Researcher: A protein surface that mixes charged and greasy side chains poses a chemical problem: a binder has to cover the greasy parts without leaving buried charges unpaired. Here that surface belongs to a Providencia protein containing a nucleic acid/nucleotide deaminase domain, and the binder is a nanobody.

The target sequence: MPYGEGLSQSVIDQRILDGNFNAKGTNYATINYTKDGKNYIDVVRNDLGFLHSEEKLIAKYANKPGITINEIFSERHPCNSCNSLVNKYSPKNTYSFNYNSSGRKDLQHRLNNIKKTC

The starting nanobody: QVQLQESGGGLVQAGGSLRLSCTTSGFIDNSYVMSWFRQAPGEEREFVGAIAVLSGRTDYADSVKGRFTISRDNAKNTFYLQMNSLKTEDTAVYYCAALDVLKNARFLDADYWGQGTQVTVSS

Structure prediction before any mutation:
């Protein structure tokens, strides 16, 4: 998905709020879920612990009473184990950049441009 | 409450192998990371490796990569540390620990610790 469209805008907004424009060592993910008929979004990042951002979202929201997961967005394509995990619990999984050095450089270029317009 | 018990420590010659076990007495939910630490006399506790309960994904300290493997027995409340190609510098007390990463950001702030098992590697 193009960065800045759909759920990826929620990640951009959170990076601006956090003041975090560094692609190295950080990956953001966001979830769209329904609880009690209402729609919600939550954004997490992986720099606060061992779990990847996708793992944090699944740990927090999967198999919870009254919660239906609608979509998970990750900035970069999840690693093999995380990809299997998100596919198990979410019906729609999207990303903007590849999980490699080229994708990290592309993310960094986008974040640099976003920082200039703030 | 969760209680952790390590077992499988002992004396082994350099180049040998040993398997440590960490048995849990209670439920460890998907937000937990199970980790192994070690501590030699007069030194601080050193991170060895970890496994995410939810995904099975592992990570290791550089000093043990390629030699040590962490795994889980899905049918038991047991986590393993397989140690191969052992060196004398691997001599330490080995601890297993459980960290709820939704609550805590640091491995050393783990919620539960075992009492440790001694591993001694002789030349």
């Amino acid at each position: 998905m193009p960065y800045g469209e759909g759920l990826s805008q929620s990640v951009i907004d959170q990076r601006i709020l956090d003041g975090n424009f560094n692609a190295k060592g950080t990956n953001y993910a966001t979830i769209n879920y329904t609880k009690d008929g209402k729609n919600y979004i939550d954004v997490v990042r992986n720099d606060l612990g061992f779990l990847h951002s996708e793992e944090k979202l699944i740990a927090k929201y999967a198999n919870k009473p009254g919660i239906t997961i609608n979509e998970i967005f990750s900035e970069r394509h999840p690693c093999n184990s995380c990809n299997s995990l998100v596919n198990k619990y979410s019906p729609k999984n999207t990303y903007s950049f590849n999980y490699n050095s080229s994708g990290r450089k592309d993310l960094q270029h986008r974040l640099n441009n976003i920082k200039k317009t703030c | 409450q969760v209680q952790l018990q390590e077992s499988g420590g002992g004396l082994v010659q350099a180049g040998g192998s040993l398997r440590l076990s960490c048995t849990t007495s209670g439920f460890i939910d998907n937000s937990y990371v199970m980790s192994w630490f070690r501590q030699a006399p007069g030194e601080e506790r050193e991170f060895v490796g970890a496994i995410a309960v939810l995904s099975g994904r592992t990570d290791y300290a550089d000093s043990v990569k390629g030699r040590f493997t962490i795994s889980r027995d899905n049918a038991k409340n047991t986590f393993y540390l397989q140690m191969n190609s052992l060196k004398t510098e691997d001599t330490a007390v080995y601890y297993c620990a459980a960290l709820d990463v939704l609550k805590n950001a640091r491995f050393l702030d783990a919620d539960y610790w075992g009492q440790g098992t001694q591993v001694t590697v002789s030349s």

Modeller: All structures and binding outcomes here come from computed models of the complex, not from measurements. Numbering runs sequentially along each chain, without an antibody scheme. The starting nanobody has no reliably predicted placement on the target.

Researcher: If N to S at position 30, in the binder's CDR1 loop, is the only difference, does binding stay the same?

Modeller: Yes, predicted binding is about the same. Neither version docks convincingly, so there are no contacts to compare, and the start remains the working design.

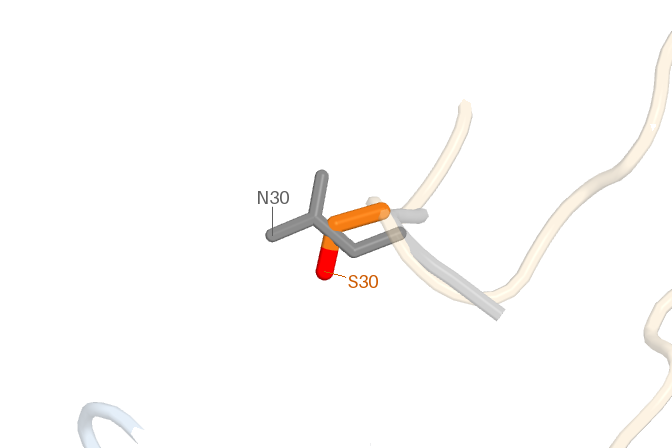
N to S at position 30, with the old side chain gray and the new orange; target residues, blue in close-ups, are too distant to appear. Each close-up shows one of several predicted models, with close polar atoms joined by dashes; the discussion ignores those that don't recur across predictions.

Researcher: Would you expect A to L at position 52, in CDR2, to help engagement?

Modeller: Yes, it is predicted to help. The nanobody now takes a definite position, with its L52 against E55 on a target helix. The longer side chain plausibly reaches surface that alanine cannot. L52 joins the working design.

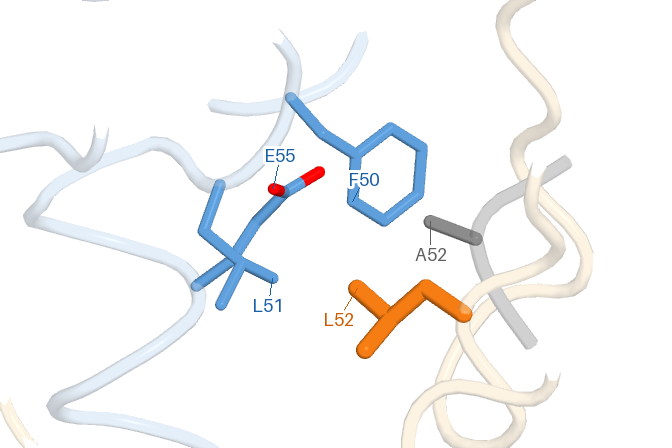
A to L at position 52, with target F50, L51 and E55.

Researcher: Does L to K at position 52, with K to D at position 103 in CDR3, favour binding or disfavour it?

Modeller: It strongly disfavours predicted binding, and the docking becomes uncertain. Lysine might seem a partner for target E55, but it may sacrifice leucine's packing. Binder K103 has no steady contact to lose, though its charge reversal could also matter. Neither mutation is kept.

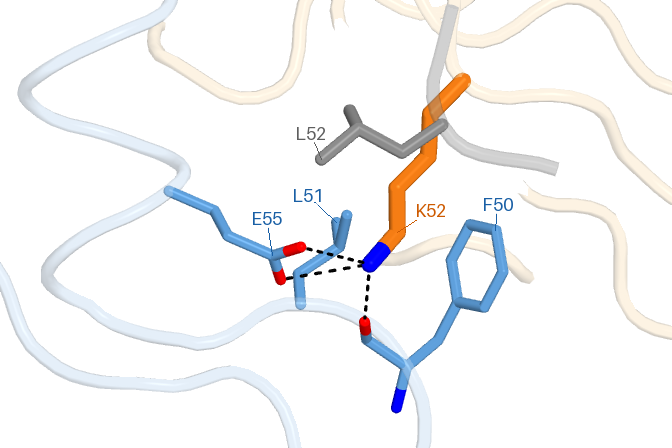
L to K at position 52, with target F50, L51 and E55.

Researcher: Would R to S at position 57, K to R at position 103 and R to S at position 106 help or hurt?

Modeller: They hurt badly in the prediction, leaving no dependable placement. In the working design, CDR2's R57 forms a salt bridge with target E55, hydrogen-bonds to the target's F50 backbone and lies against its F50 and H52. The two CDR3 residues lack steady contacts, so losing R57 is the likeliest cause, though this step doesn't isolate it.

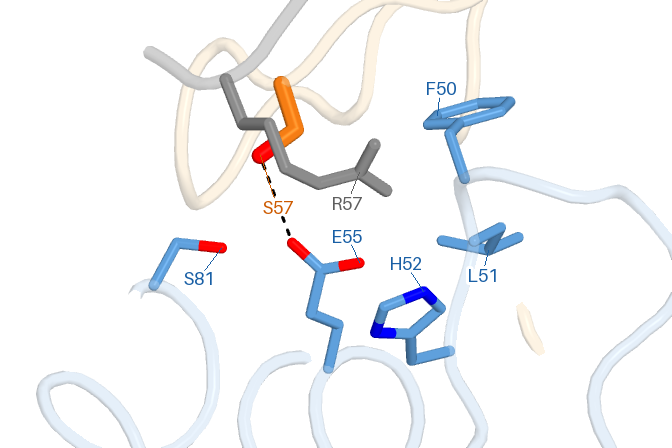
R to S at position 57, with target F50, H52 and E55.

Researcher: What about N to K at position 30 with A to I at position 50? Worth it?

Modeller: Probably not; binding is predicted to fall, and the complex is no longer well defined. Binder N30 only grazes target A59, while A50, in CDR2, sits against target F50. Isoleucine could crowd that ring, but the lysine may share responsibility.

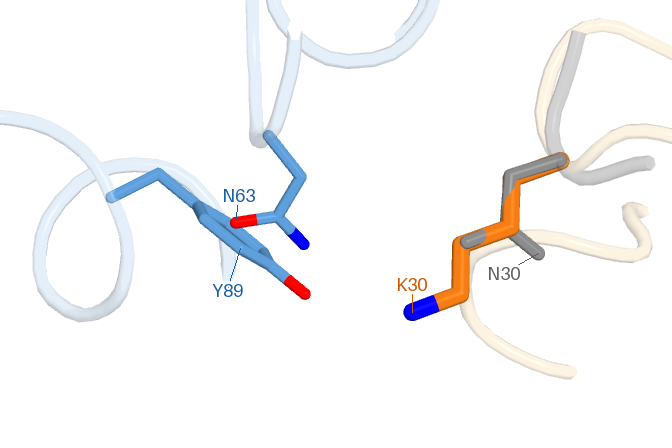
N to K at position 30, with target N63 and Y89.

Researcher: With L to Y at position 54, V to F at position 101 and R to Y at position 106, is binding tighter or looser?

Modeller: Far looser, as modelled, with no credible docking. Binder L54 nestles against target I58, A59 and L85, and binder V101 against target K56 and A59. Aromatic rings may be too bulky for those spots, although the change at 106, previously without a steady partner, cannot be excluded. The working design still carries only L52.

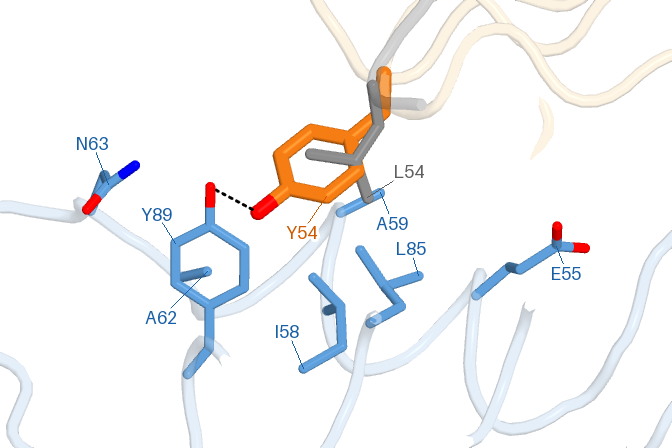
L to Y at position 54, with target I58, A59 and L85 among its neighbours.

Researcher: If L to F at position 102 and A to P at position 105 are the only differences, is binding unchanged?

Modeller: No, predicted binding increases greatly. In CDR3, L102 rests on target K60 alone, whereas F102 spans target D42, V44, K56 and K60. Binder A105 skims target D47, whereas P105 lies against target F50. Elsewhere, binder D29 and D100 gain salt bridges to target K64 and K60 respectively, and binder L52 reaches target L51. A broader ring and a stiffer loop may both contribute, and both mutations are kept.

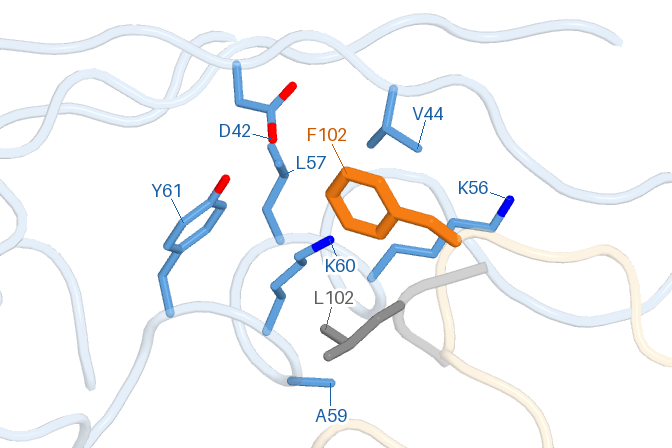
L to F at position 102, with target D42, V44, K56 and K60.

Researcher: Should S to R at position 31 help the binder engage?

Modeller: No, it is expected to hinder engagement. Binder S31 lightly brushes target A59, K60 and K64; arginine brushes only K64. Binder R57 gains contact with target H52, but both new salt bridges disappear, as does binder V101's packing against target K56. Extra positive charge probably sits poorly beside those lysines, and S31 stays.

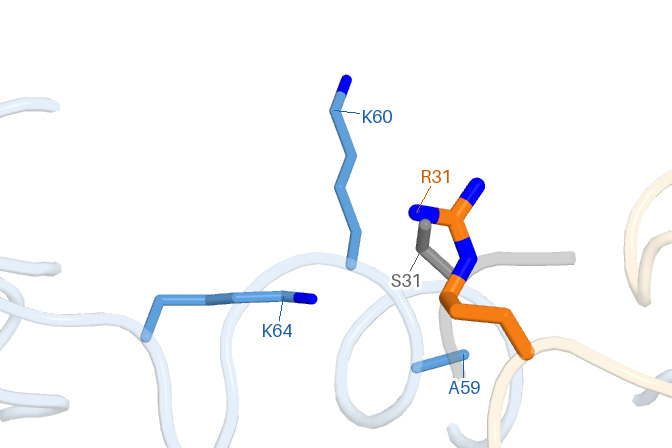
S to R at position 31, with target A59, K60 and K64.

Researcher: Does I to M at position 51 favour binding or disfavour it?

Modeller: Neither, the prediction suggests. Binder I51, in CDR2, hardly reaches target F50, and methionine finds no lasting contact, so little seems at stake. The working design keeps isoleucine.

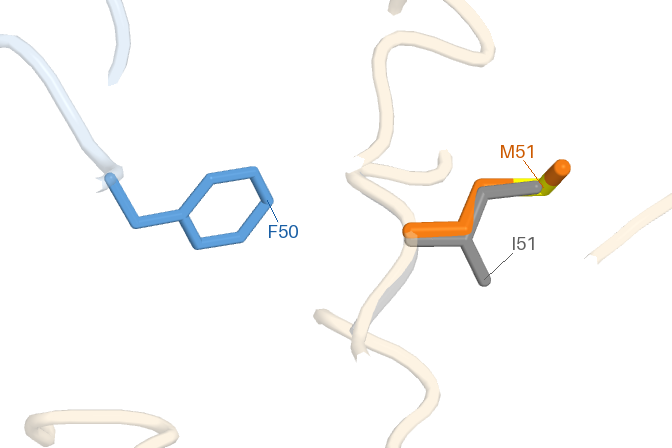
I to M at position 51, with target F50.

Researcher: Would D to G at position 29 help or hurt the interaction?

Modeller: It hurts predicted binding severely, and the nanobody loses its defined placement. Glycine removes the carboxylate that pairs with target K64, and it may also loosen CDR1. D29 stays.

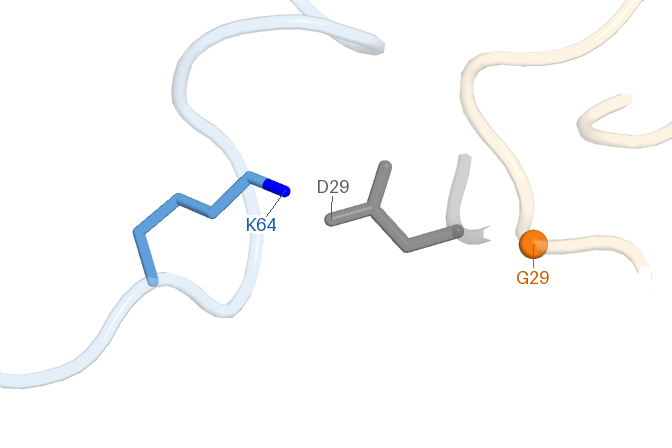
D to G at position 29, with target K64.

Researcher: Consider N to S at position 30, S to T at position 55 and D to N at position 59. Worth making?

Modeller: Probably, yes; a gain in binding is predicted. Where binder N30 only grazes target A59, S30 hydrogen-bonds to that residue's backbone and to target K64. Binder N59 keeps aspartate's packing against target F50 and adds a hydrogen bond to the target's G49 backbone, plausibly because an amide can donate one. Binder residue 55 trades a faint contact with target E55 for one with L85. All three are carried forward and share the credit. S30 makes no apparent difference in the starting design, so any benefit from it seems to depend on context.

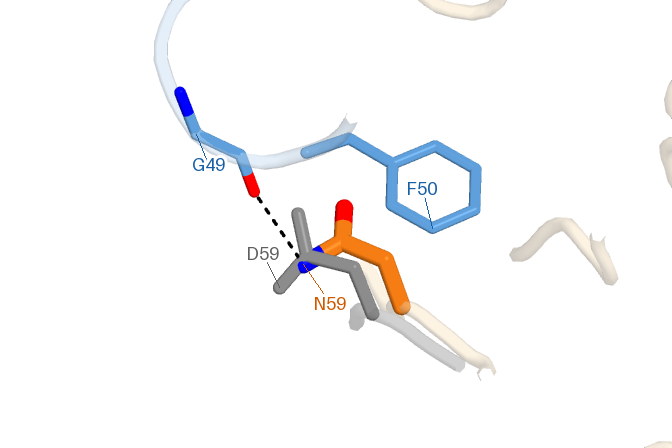
D to N at position 59, with target G49 and F50.

Researcher: Does a variant with S to R at position 30, T to I at position 55 and R to N at position 57 bind more tightly or more loosely?

Modeller: Much more loosely, by prediction, with no trustworthy arrangement. It gives up the binder's hydrogen-bonding S30 and salt-bridging R57, either of which could explain the fall. Binder T55 has only a marginal contact to lose.

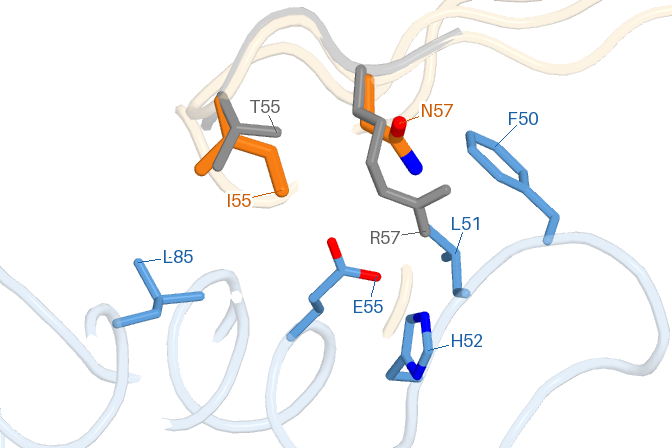
R to N at position 57 and T to I at position 55, overlaid on the earlier pose, with target F50, E55 and L85.

Researcher: If only R to H at position 57 and P to Y at position 105 separate a variant from the working design, does binding hold steady?

Modeller: No, computed binding drops sharply and the docking is unresolved. Both original residues lie against target F50. Histidine is shorter than arginine and mostly neutral, while tyrosine lacks proline's backbone constraint, so either could be responsible.

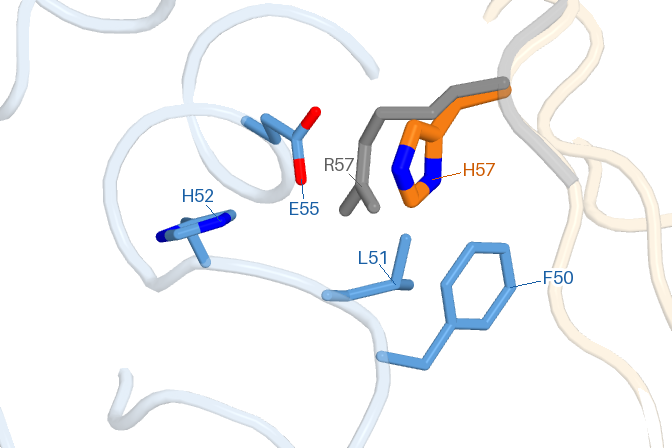
R to H at position 57, overlaid on the earlier pose, with target F50, L51, H52 and E55.

Researcher: Would you expect R to L at position 57 alone to help?

Modeller: No, it is predicted to hinder engagement greatly, with no settled complex. This step isolates binder R57. Leucine offers packing surface, but its side chain can neither pair with target E55 nor hydrogen-bond to the target's F50 backbone, which suggests those polar contacts matter. R57 stays.

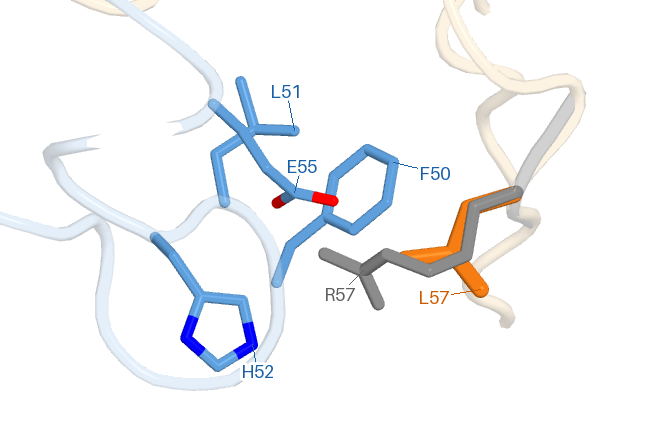
R to L at position 57, overlaid on the earlier pose, with target F50, L51, H52 and E55.

Researcher: Do T to Y at position 58 and P to E at position 105 favour binding or disfavour it?

Modeller: They heavily disfavour it in the model, and no clear placement remains. Binder T58 only skims target F50, while binder P105 presses against it. Glutamate probably suits that ring poorly, though the bulky tyrosine may also interfere.

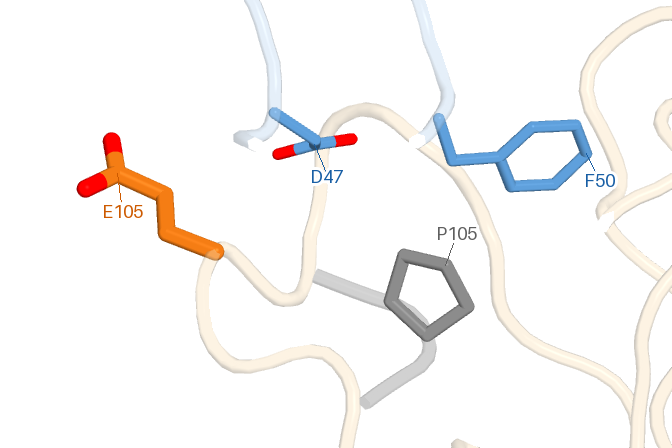
P to E at position 105, overlaid on the earlier pose, with target D47 and F50.

Researcher: Would P to N at position 105 by itself help or hurt?

Modeller: It hurts predicted binding a great deal. Asparagine leaves target F50 for target K56, packing there and making a backbone hydrogen bond. Binder V33 gains contact with target L51, and binder F107 with target D47 and F50, but the binder's S30 hydrogen bonds and D100 salt bridge are lost. Proline may hold CDR3 in a shape that supports the wider interface, and it stays.

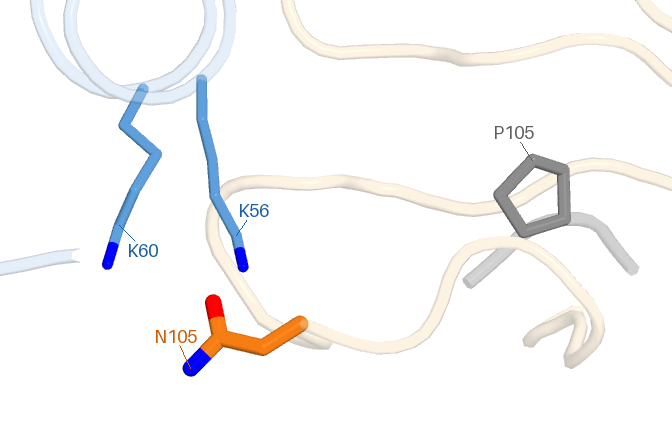
P to N at position 105, with the old binder overlaid on the new pose, beside target K56 and K60.

Researcher: Which design comes out best overall?

Modeller: The one that adds S30, L52, T55, N59, F102 and P105. Its predicted binding is far better than the start's, with moderate confidence in the interface.

Its sequence: QVQLQESGGGLVQAGGSLRLSCTTSGFIDSSYVMSWFRQAPGEEREFVGAILVLTGRTNYADSVKGRFTISRDNAKNTFYLQMNSLKTEDTAVYYCAALDVFKNPRFLDADYWGQGTQVTVSS

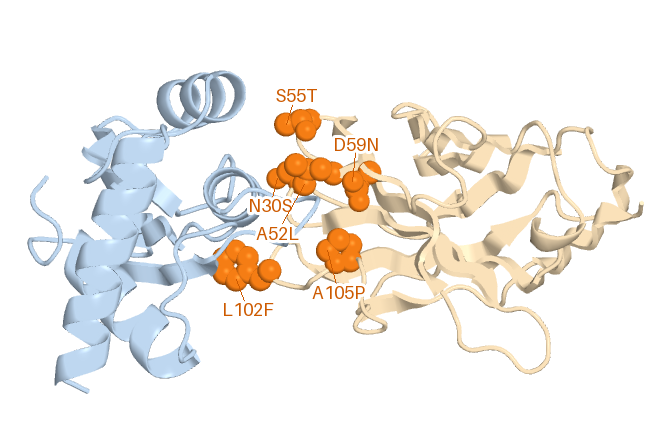
The whole final complex, target pale blue and binder pale orange, with side chains that differ from the start as orange spheres.

Researcher: So what does this target want from a binder?

Modeller: The predictions favour surrounding target F50 with the binder's small A50, rigid P105, hydrogen-bonding N59 and R57, which also pairs with target E55. Along the target helix, they favour aliphatic binder residues at 52, 54 and 101, and an aromatic ring at 102. Target K64 and K60 suit acidic partners at binder positions 29 and 100, with a small polar residue at 30.

They argue against replacing binder D29, R57 or P105, or placing arginine at 31 beside the target's lysines. Extra bulk at binder positions 50, 54 and 101 and positive charge at 30 or 52 also look unfavourable, though that evidence comes only from combined mutations.